# Shaping a nanobody against ribosomal protein bL21

A glutamine on a strand of the target stands out at this site, with polar neighbours along the chain and a largely nonpolar patch nearby. The target is large ribosomal subunit protein bL21 from an Omnitrophica bacterium, possibly just one domain of it.

Target sequence: MYVIVQSGARQYKATKGDLIDVDRLDKEVGKTVKLDKVLLSCSGKKVEIGEPFIKKAFVTCEVVSHLRGPKTVFFMYKRRKSCKTKVGSRRDFTKLKVKDITIE

Starting nanobody: EVQLQASGGGFVQPGGSLRLSCAASGSGSNIFIIGWFRQAPGKEREFVSAILIDNPGPSYYADSVKGRFTISRDNSKNTVYLQMNSLRAEDTATYYCAPYGAYRSYRRGDYWGQGTQVTVSS

Predicted structure:
Amino acid sequence: MYVIVQSGARQYKATKGDLIDVDRLDKEVGKTVKLDKVLLSCSGKKVEIGEPFIKKAFVTCEVVSHLRGPKTVFFMYKRRKSCKTKVGSRRDFTKLKVKDITIE
Amino acid sequence: EVQLQASGGGFVQPGGSLRLSCAASGSGSNIFIIGWFRQAPGKEREFVSAILIDNPGPSYYADSVKGRFTISRDNSKNTVYLQMNSLRAEDTATYYCAPYGAYRSYRRGDYWGQGTQVTVSS
């Protein structure tokens, strides 16, 4: 059984026992988080899609850690004549352990 | 970030066909469900079709387009298509592709891109 769950502007595939890296959440390590924006569930042969979210569905997770991702570098043209500029950025993540998936 | 760009719109007579493309650009692939949406002038944006792109899985359609539209994906090109057959005047709209959860969850603008105009007229 797995679900597709939305957290922030992104979608994640979650199965019980998985570790997923979601966009940073404001929750302390060790705390429980419920992700209630469940877009789709697949259980055996049964597939259910929400409109856009499945009511009465949520994923129970535990916050494992907070991580800062690798620096992302871009090439940018800012002038008419070929002048490259590198721009660095990093994304913050929260690692979640999927403890349970509840679908009524 | 991944940007989704719809293209392939145009003018077509009633009963005609058109194929729209939704191409992904940018980095990352945190999108598992891509949807097609449309908005006619003066109307709210409405759901058209959705496809699960991570696994072989079902496609979903609004009742108004079932049997006429087919959503598909080309994994090798990272592109989703909407084949629109038996087009009618009421299918006239700007068509958008977006992550499925964006439906009614996002404000207009940055999340929807420019869209592609489909006009069905004699």

All structures and outcomes here are computed predictions, not measurements. Residues are numbered sequentially along each chain, without an antibody numbering scheme. Substitutions are always in the binder, and each variant is compared with the parent sequence, the best design so far.

## Tyr100Gln

The binder's CDR3 residue Tyr100 rests against target Ile49 and Pro52 and hydrogen-bonds to the Gly50 backbone. What happens to predicted binding with Tyr100Gln?

It deteriorates sharply, and no reliable complex emerges. Glutamine can form hydrogen bonds, but probably cannot replace a broad ring on this nonpolar surface.

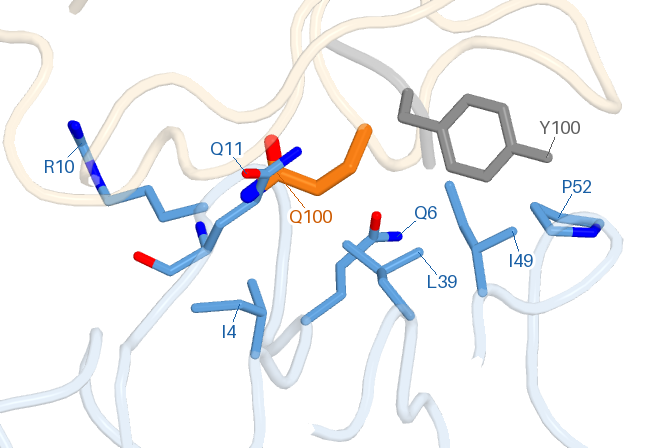
Tyr100Gln laid onto the parent's pose near target Gln11, Ile49 and Pro52, with the old side chain gray, the new one orange and target residues blue. Only one of the repeated predictions is pictured each time, with dashes for its possible hydrogen bonds; the text follows the consensus of the predictions, so the two can differ.

## Tyr103His

Tyr103, also in CDR3, leans on target Pro52. Does Tyr103His enhance predicted binding?

No, it is essentially unaltered, and the parent stays. Histidine keeps the contact, so a smaller ring seems to serve equally well.

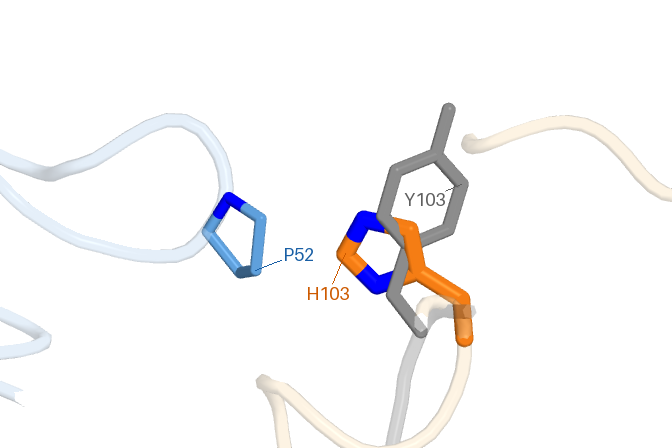
Tyr103His beside target Pro52.

## Phe32Tyr/Pro58Ile

In CDR1, Phe32 lies against target Ile4, Gln11, Tyr12 and Lys13, its backbone hydrogen-bonded to Gln11. Pro58 in CDR2 meets target Val47. True or false: Phe32Tyr/Pro58Ile makes a weaker predicted binder.

False; it is predicted to be stronger and becomes the parent sequence. Both new residues keep the old partners. Tyrosine may suit the partly polar surroundings, or isoleucine may fit Val47 better, but neither substitution is tested alone.

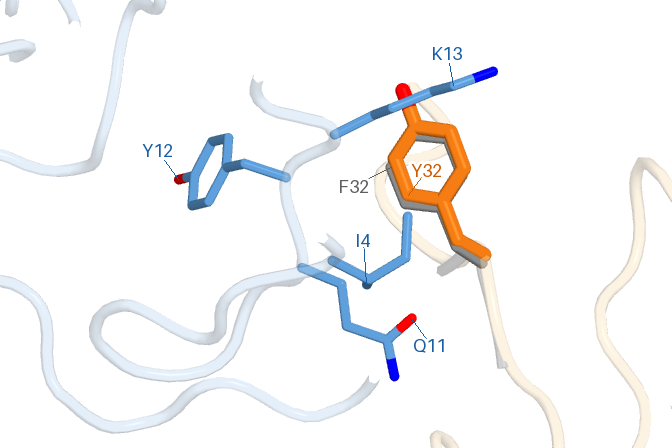
Phe32Tyr among target Ile4, Gln11, Tyr12 and Lys13.

## Leu52Ile/Tyr100Phe

CDR2's Leu52 grazes target Tyr2 and Leu40. Tyr100 keeps its earlier contacts and now also bonds to target Gln11 through its backbone. What does Leu52Ile/Tyr100Phe do to modelled binding?

It weakens it greatly. Ile52 settles against target Leu40, and Phe100 against Leu39, Ile49, Gly50 and Pro52, but both hydrogen bonds from position 100 disappear. The missing hydroxyl is a plausible cause, though Leu52Ile may contribute.

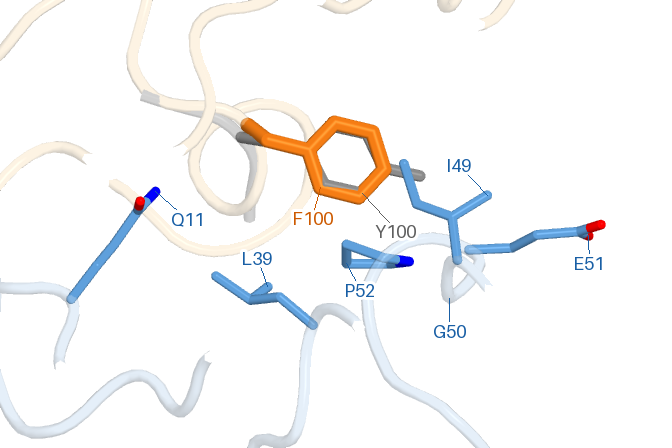
Tyr100Phe near target Gln11, Leu39, Ile49, Gly50 and Pro52.

## Gly28Thr/Asp54Glu/Tyr100Pro

Gly28 in CDR1 brushes target Arg10, Asp54 in CDR2 forms a salt bridge with Lys13, and Tyr100 links Gln11 to the Gly50 loop. Might Gly28Thr/Asp54Glu/Tyr100Pro be expected to bind more poorly?

Yes, far poorer binding is expected, with no dependable pose. Proline lacks both the aromatic ring and a backbone NH, making it the leading suspect among the three.

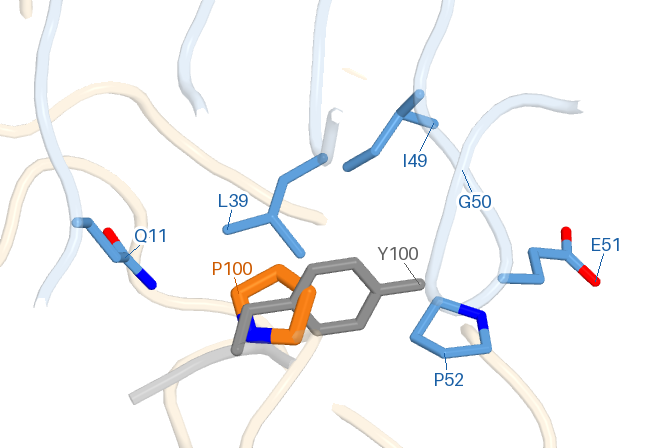
Tyr100Pro with target Gln11, Ile49, Gly50 and Pro52.

## Tyr32Leu/Ile33Lys/Tyr106Ile

Tyr32 covers target Ile4 and Gln11 through Lys13. Its neighbour Ile33 touches Ile4 and Leu40, and both backbones bond to Gln11. CDR3's Tyr106 has no lasting contact in this parent. What happens to predicted binding with Tyr32Leu/Ile33Lys/Tyr106Ile?

It falls steeply, and the complex cannot be modelled with confidence. Losing the ring at 32, pushing a charge against nonpolar side chains at 33, or both could be responsible.

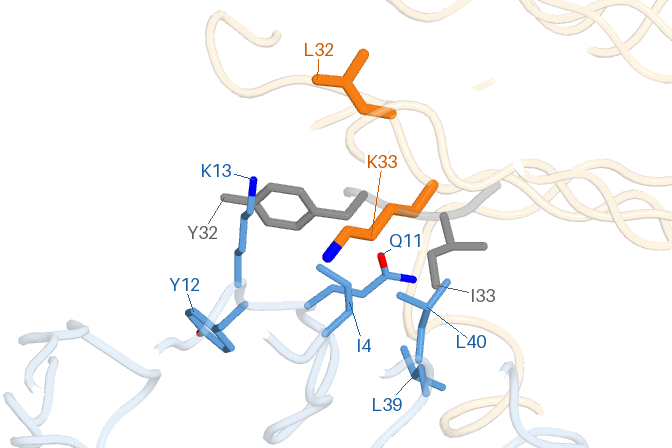
Tyr32Leu and Ile33Lys laid onto the parent's pose near target Ile4, Gln11, Tyr12 and Leu40.

## Ile58Val

The binder's Ile58 sits against target Val47. Does Ile58Val enhance predicted binding?

No, it stays about level, and isoleucine remains. The shorter valine only just reaches Val47, suggesting that close packing here matters little.

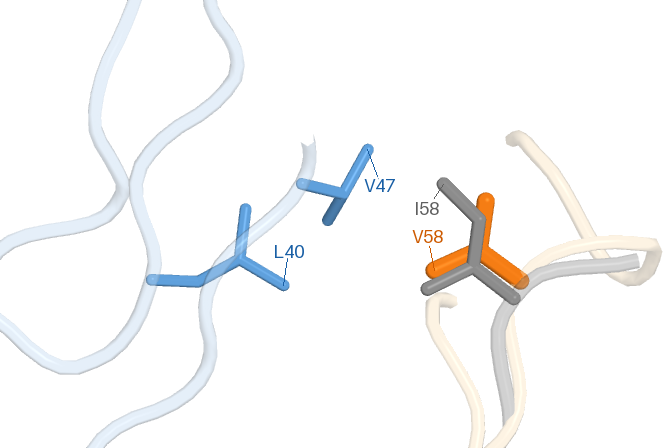
Ile58Val near target Leu40 and Val47.

## Asn30Lys/Tyr32Asn/Tyr106Asn

Asn30 in CDR1 pairs backbone to backbone with target Gln11, Tyr32 spans Ile4 and Gln11 through Lys13, and Tyr106 has no steady partner. True or false: Asn30Lys/Tyr32Asn/Tyr106Asn weakens predicted binding.

True, and by a wide margin. Lys30 merely skims Gln11, Asn32 retains only Ile4 and its backbone bond, and Asn106 remains unengaged. The Asp54 salt bridge goes, while binder Arg104 reaches target Pro52 and Tyr111 reaches Ala9. Reduced coverage at 32 probably matters, although it is not isolated.

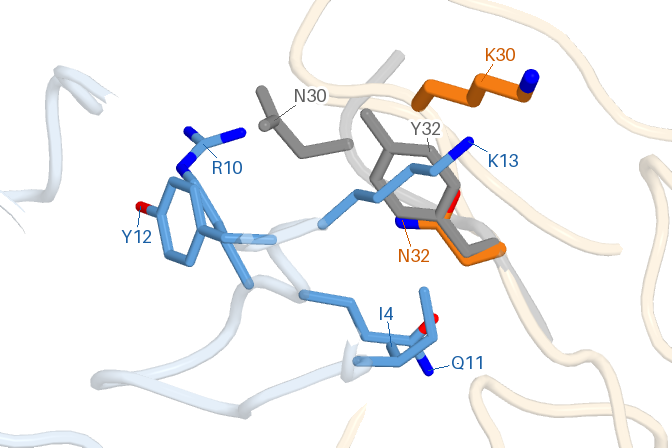
Asn30Lys and Tyr32Asn beside target Ile4, Arg10, Gln11, Tyr12 and Lys13.

## Tyr100His

Tyr100 contacts target Ile49 and Pro52 and hydrogen-bonds to Gln11 and Gly50. What does Tyr100His do to computed binding?

It weakens it, though less than the earlier variants changing this position. Histidine keeps those contacts and adds target Leu39 and a bond to the Pro52 backbone. Binder Ile33 also gains Leu39, and Phe47 and Tyr60 reach target Glu51. The contacts do not explain the decline; perhaps the smaller, more polar ring fits less well.

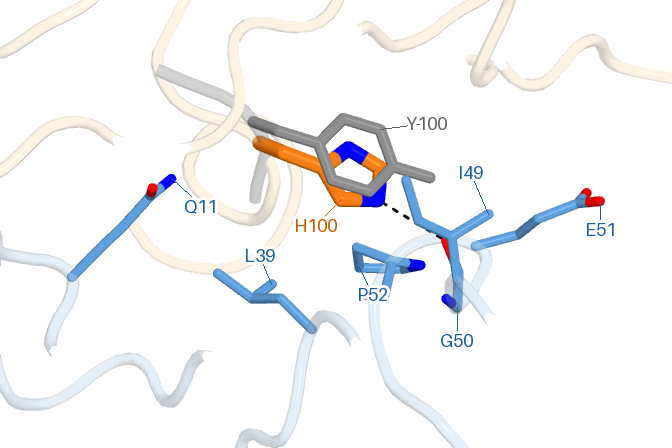
Tyr100His near target Gln11, Leu39, Ile49, Glu51 and Pro52.

## Tyr106Leu

Tyr106 has no persistent contact with the target. Might Tyr106Leu be expected to bind more poorly?

No; binding should be similar, and the parent is kept. Leucine finds no partner either, so the ring appears dispensable.

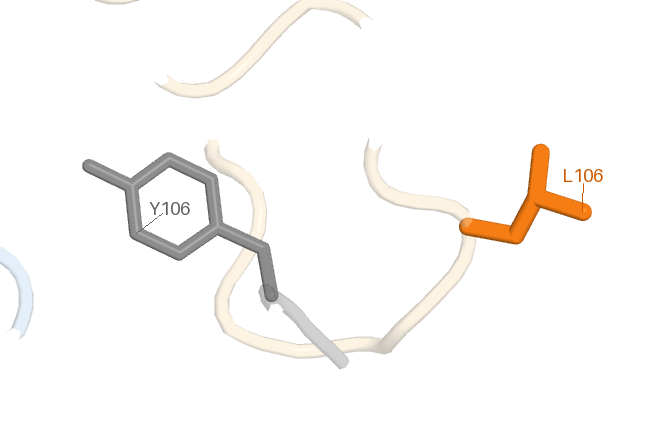
Tyr106Leu, with the old binder laid onto the new pose and no target residue close enough to draw.

## Tyr106Ile

The same unengaged tyrosine changes again. What happens to predicted binding with Tyr106Ile?

It holds level, leaving the parent in place. Isoleucine makes no steady contact, and binder Glu1 loses its salt bridge to target Arg10 at no evident cost. This points to positions 32 and 33 as the trouble in Tyr32Leu/Ile33Lys/Tyr106Ile.

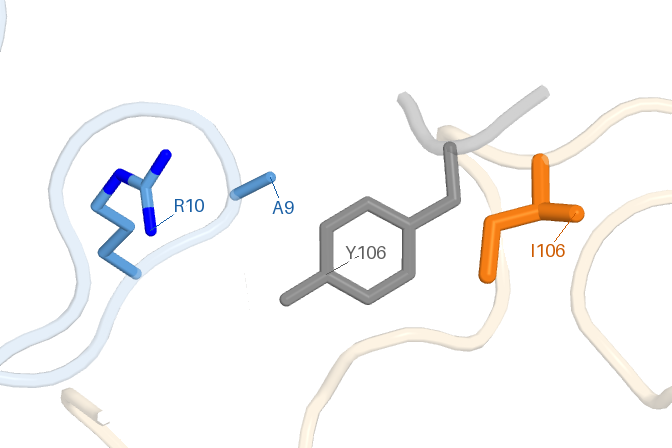
Tyr106Ile near target Ala9 and Arg10.

## Ala50Leu

Ala50 in CDR2 makes no regular contact with the target. Does Ala50Leu enhance predicted binding?

Yes, and this variant becomes the parent sequence. Leucine reaches target Ile49, which Tyr100 lets go, while binder Ile33 gains Leu39 and Leu52 gains Ile4. The larger nonpolar side chain probably fills space that alanine leaves empty.

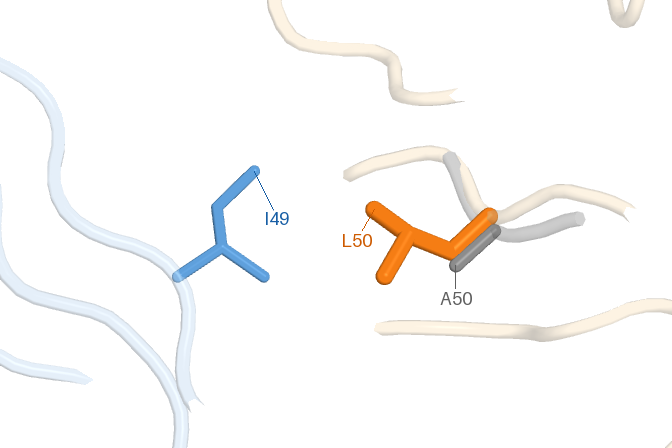
Ala50Leu beside target Ile49.

## Asn30Asp/Ile33Leu/Ser105Asn

Asn30 now touches target Arg10 and hydrogen-bonds to the Gln11 backbone. Ile33 nestles against Ile4, Leu39 and Leu40, and CDR3's Ser105 bonds to target Gln6. True or false: Asn30Asp/Ile33Leu/Ser105Asn makes a weaker predicted binder.

True, it comes out weaker. Asp30 gains a salt bridge with Arg10 but loses one bond to Gln11, Leu33 keeps the same partners, and Asn105 loses Gln6. Binder Ile58 adds target Cys42, and Tyr100 regains Ile49. The lost hydrogen bonds or leucine's different shape may outweigh these gains.

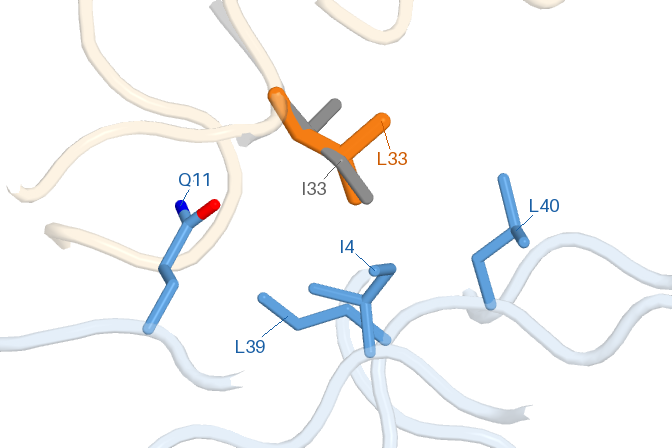
Ile33Leu among target Ile4, Gln11, Leu39 and Leu40.

## Tyr32Pro

Tyr32 still lies across target Ile4, Gln11, Tyr12 and Lys13, with its backbone bond to Gln11. What does Tyr32Pro do to predicted binding?

It weakens it severely, leaving no trustworthy pose. Proline removes the aromatic surface and constrains the backbone, probably disrupting both kinds of contact.

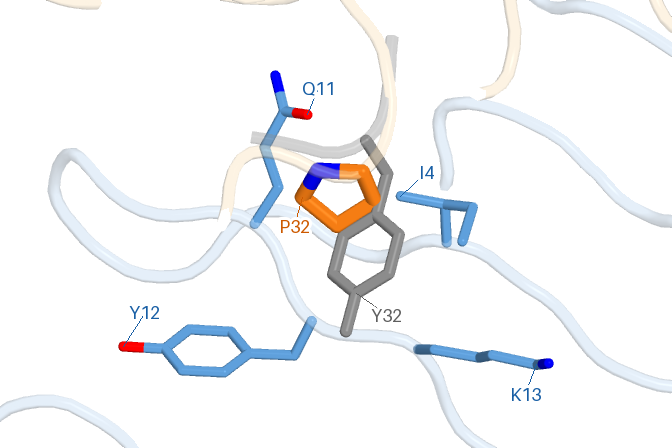
Tyr32Pro with target Ile4, Gln11, Tyr12 and Lys13.

## Asn30Gln/Asp54Lys/Ile58Pro

Asn30 engages target Arg10 and Gln11, Asp54 pairs with Lys13, and Ile58 meets Val47. Might Asn30Gln/Asp54Lys/Ile58Pro be expected to bind more poorly?

Yes, much more poorly, and no convincing complex is predicted. Lys54 may repel target Lys13, although the other substitutions could share the blame.

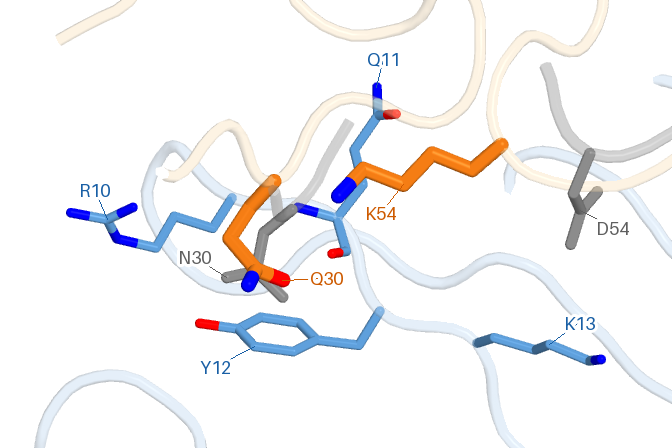
Asn30Gln and Asp54Lys near target Arg10, Gln11, Tyr12 and Lys13.

## Ser29Gly/Gly57Asp

Neither Ser29 in CDR1 nor Gly57 in CDR2 steadily touches the target. What happens to predicted binding with Ser29Gly/Gly57Asp?

It barely shifts, so the parent stays. Gly29 grazes target Arg10, and Asp57 finds no partner. The Asp54 salt bridge to Lys13 disappears, suggesting that it is not essential.

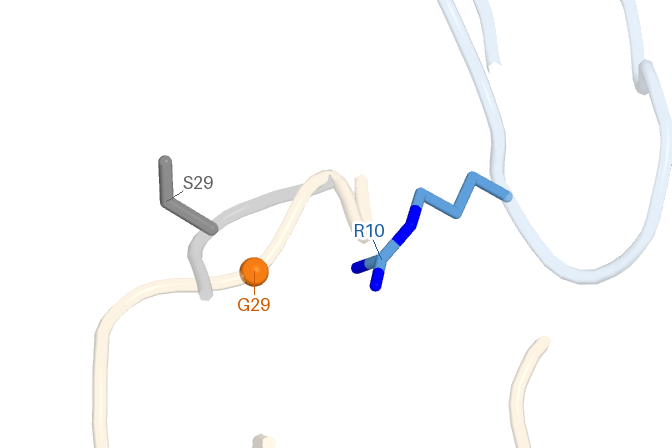
Ser29Gly beside target Arg10.

## Asn30Pro/Gly57Asp/Tyr103Arg

Asn30 contacts target Arg10 and Gln11, Gly57 has no partner, and Tyr103 rests on Pro52. Does Asn30Pro/Gly57Asp/Tyr103Arg enhance predicted binding?

Yes, and all three substitutions are kept. Yet Pro30 only brushes Gln11, Asp57 and Arg103 make no steady contact, and the Asp54 salt bridge is lost. The contacts do not account for the gain. Proline might stiffen CDR1 helpfully, but no single substitution can be credited.

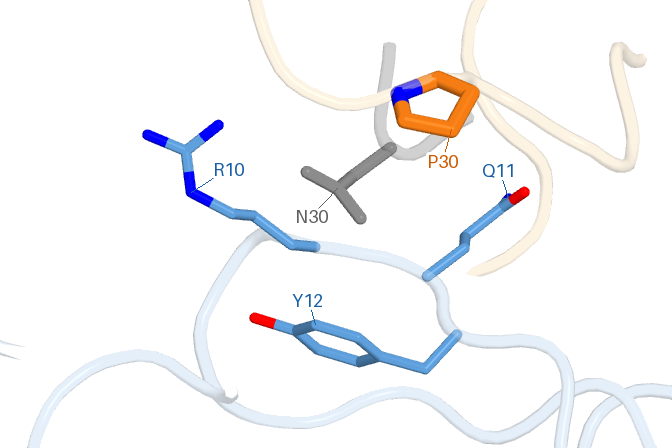
Asn30Pro near target Arg10, Gln11 and Tyr12.

## What the target asks of a binder

The best design carries Asn30Pro/Phe32Tyr/Ala50Leu/Gly57Asp/Pro58Ile/Tyr103Arg. It has a confidently modelled interface and is predicted to bind far better than the starting nanobody.

Final sequence: EVQLQASGGGFVQPGGSLRLSCAASGSGSPIYIIGWFRQAPGKEREFVSLILIDNPDISYYADSVKGRFTISRDNSKNTVYLQMNSLRAEDTATYYCAPYGARRSYRRGDYWGQGTQVTVSS

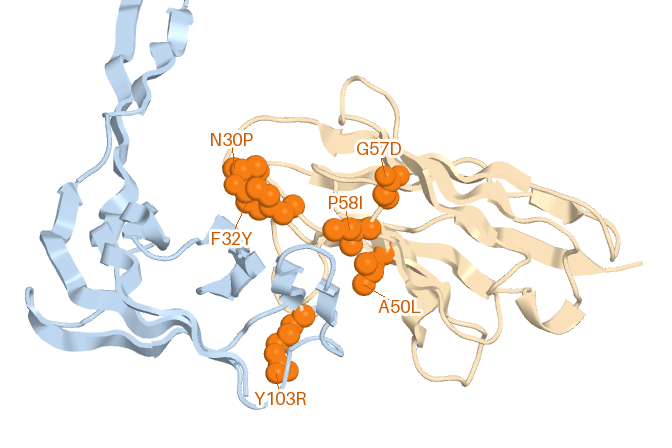
The final complex, with the target pale blue, the binder pale orange and side chains that differ from the start as orange spheres.

The predictions favor a binder anchored on target Gln11 through the backbones of positions 32, 33 and 100, with Gly101 adding a backbone bond to target Gln6. Position 32 suits an aromatic ring across target Ile4 and Gln11 through Lys13. Position 100 suits tyrosine, which covers target Leu39 and Pro52 and bonds to the Gly50 backbone; every variant replacing it fares worse.

Nonpolar packing completes the interface: binder Ile33 on target Ile4 and Leu40, Leu52 on Ile4, isoleucine or valine at 58 near Val47, and Leu50 with framework Tyr60 on Ile49. Leu50 is the only gain traced to a single substitution.

Positions 103 and 106 appear tolerant, and the salt bridges to target Arg10 and Lys13 seem optional. The predictions argue against proline at 32 and against replacing Tyr100. Less certainly, since they appear only in combinations, they disfavor other nonaromatic residues at 32 and lysine at 33 or 54.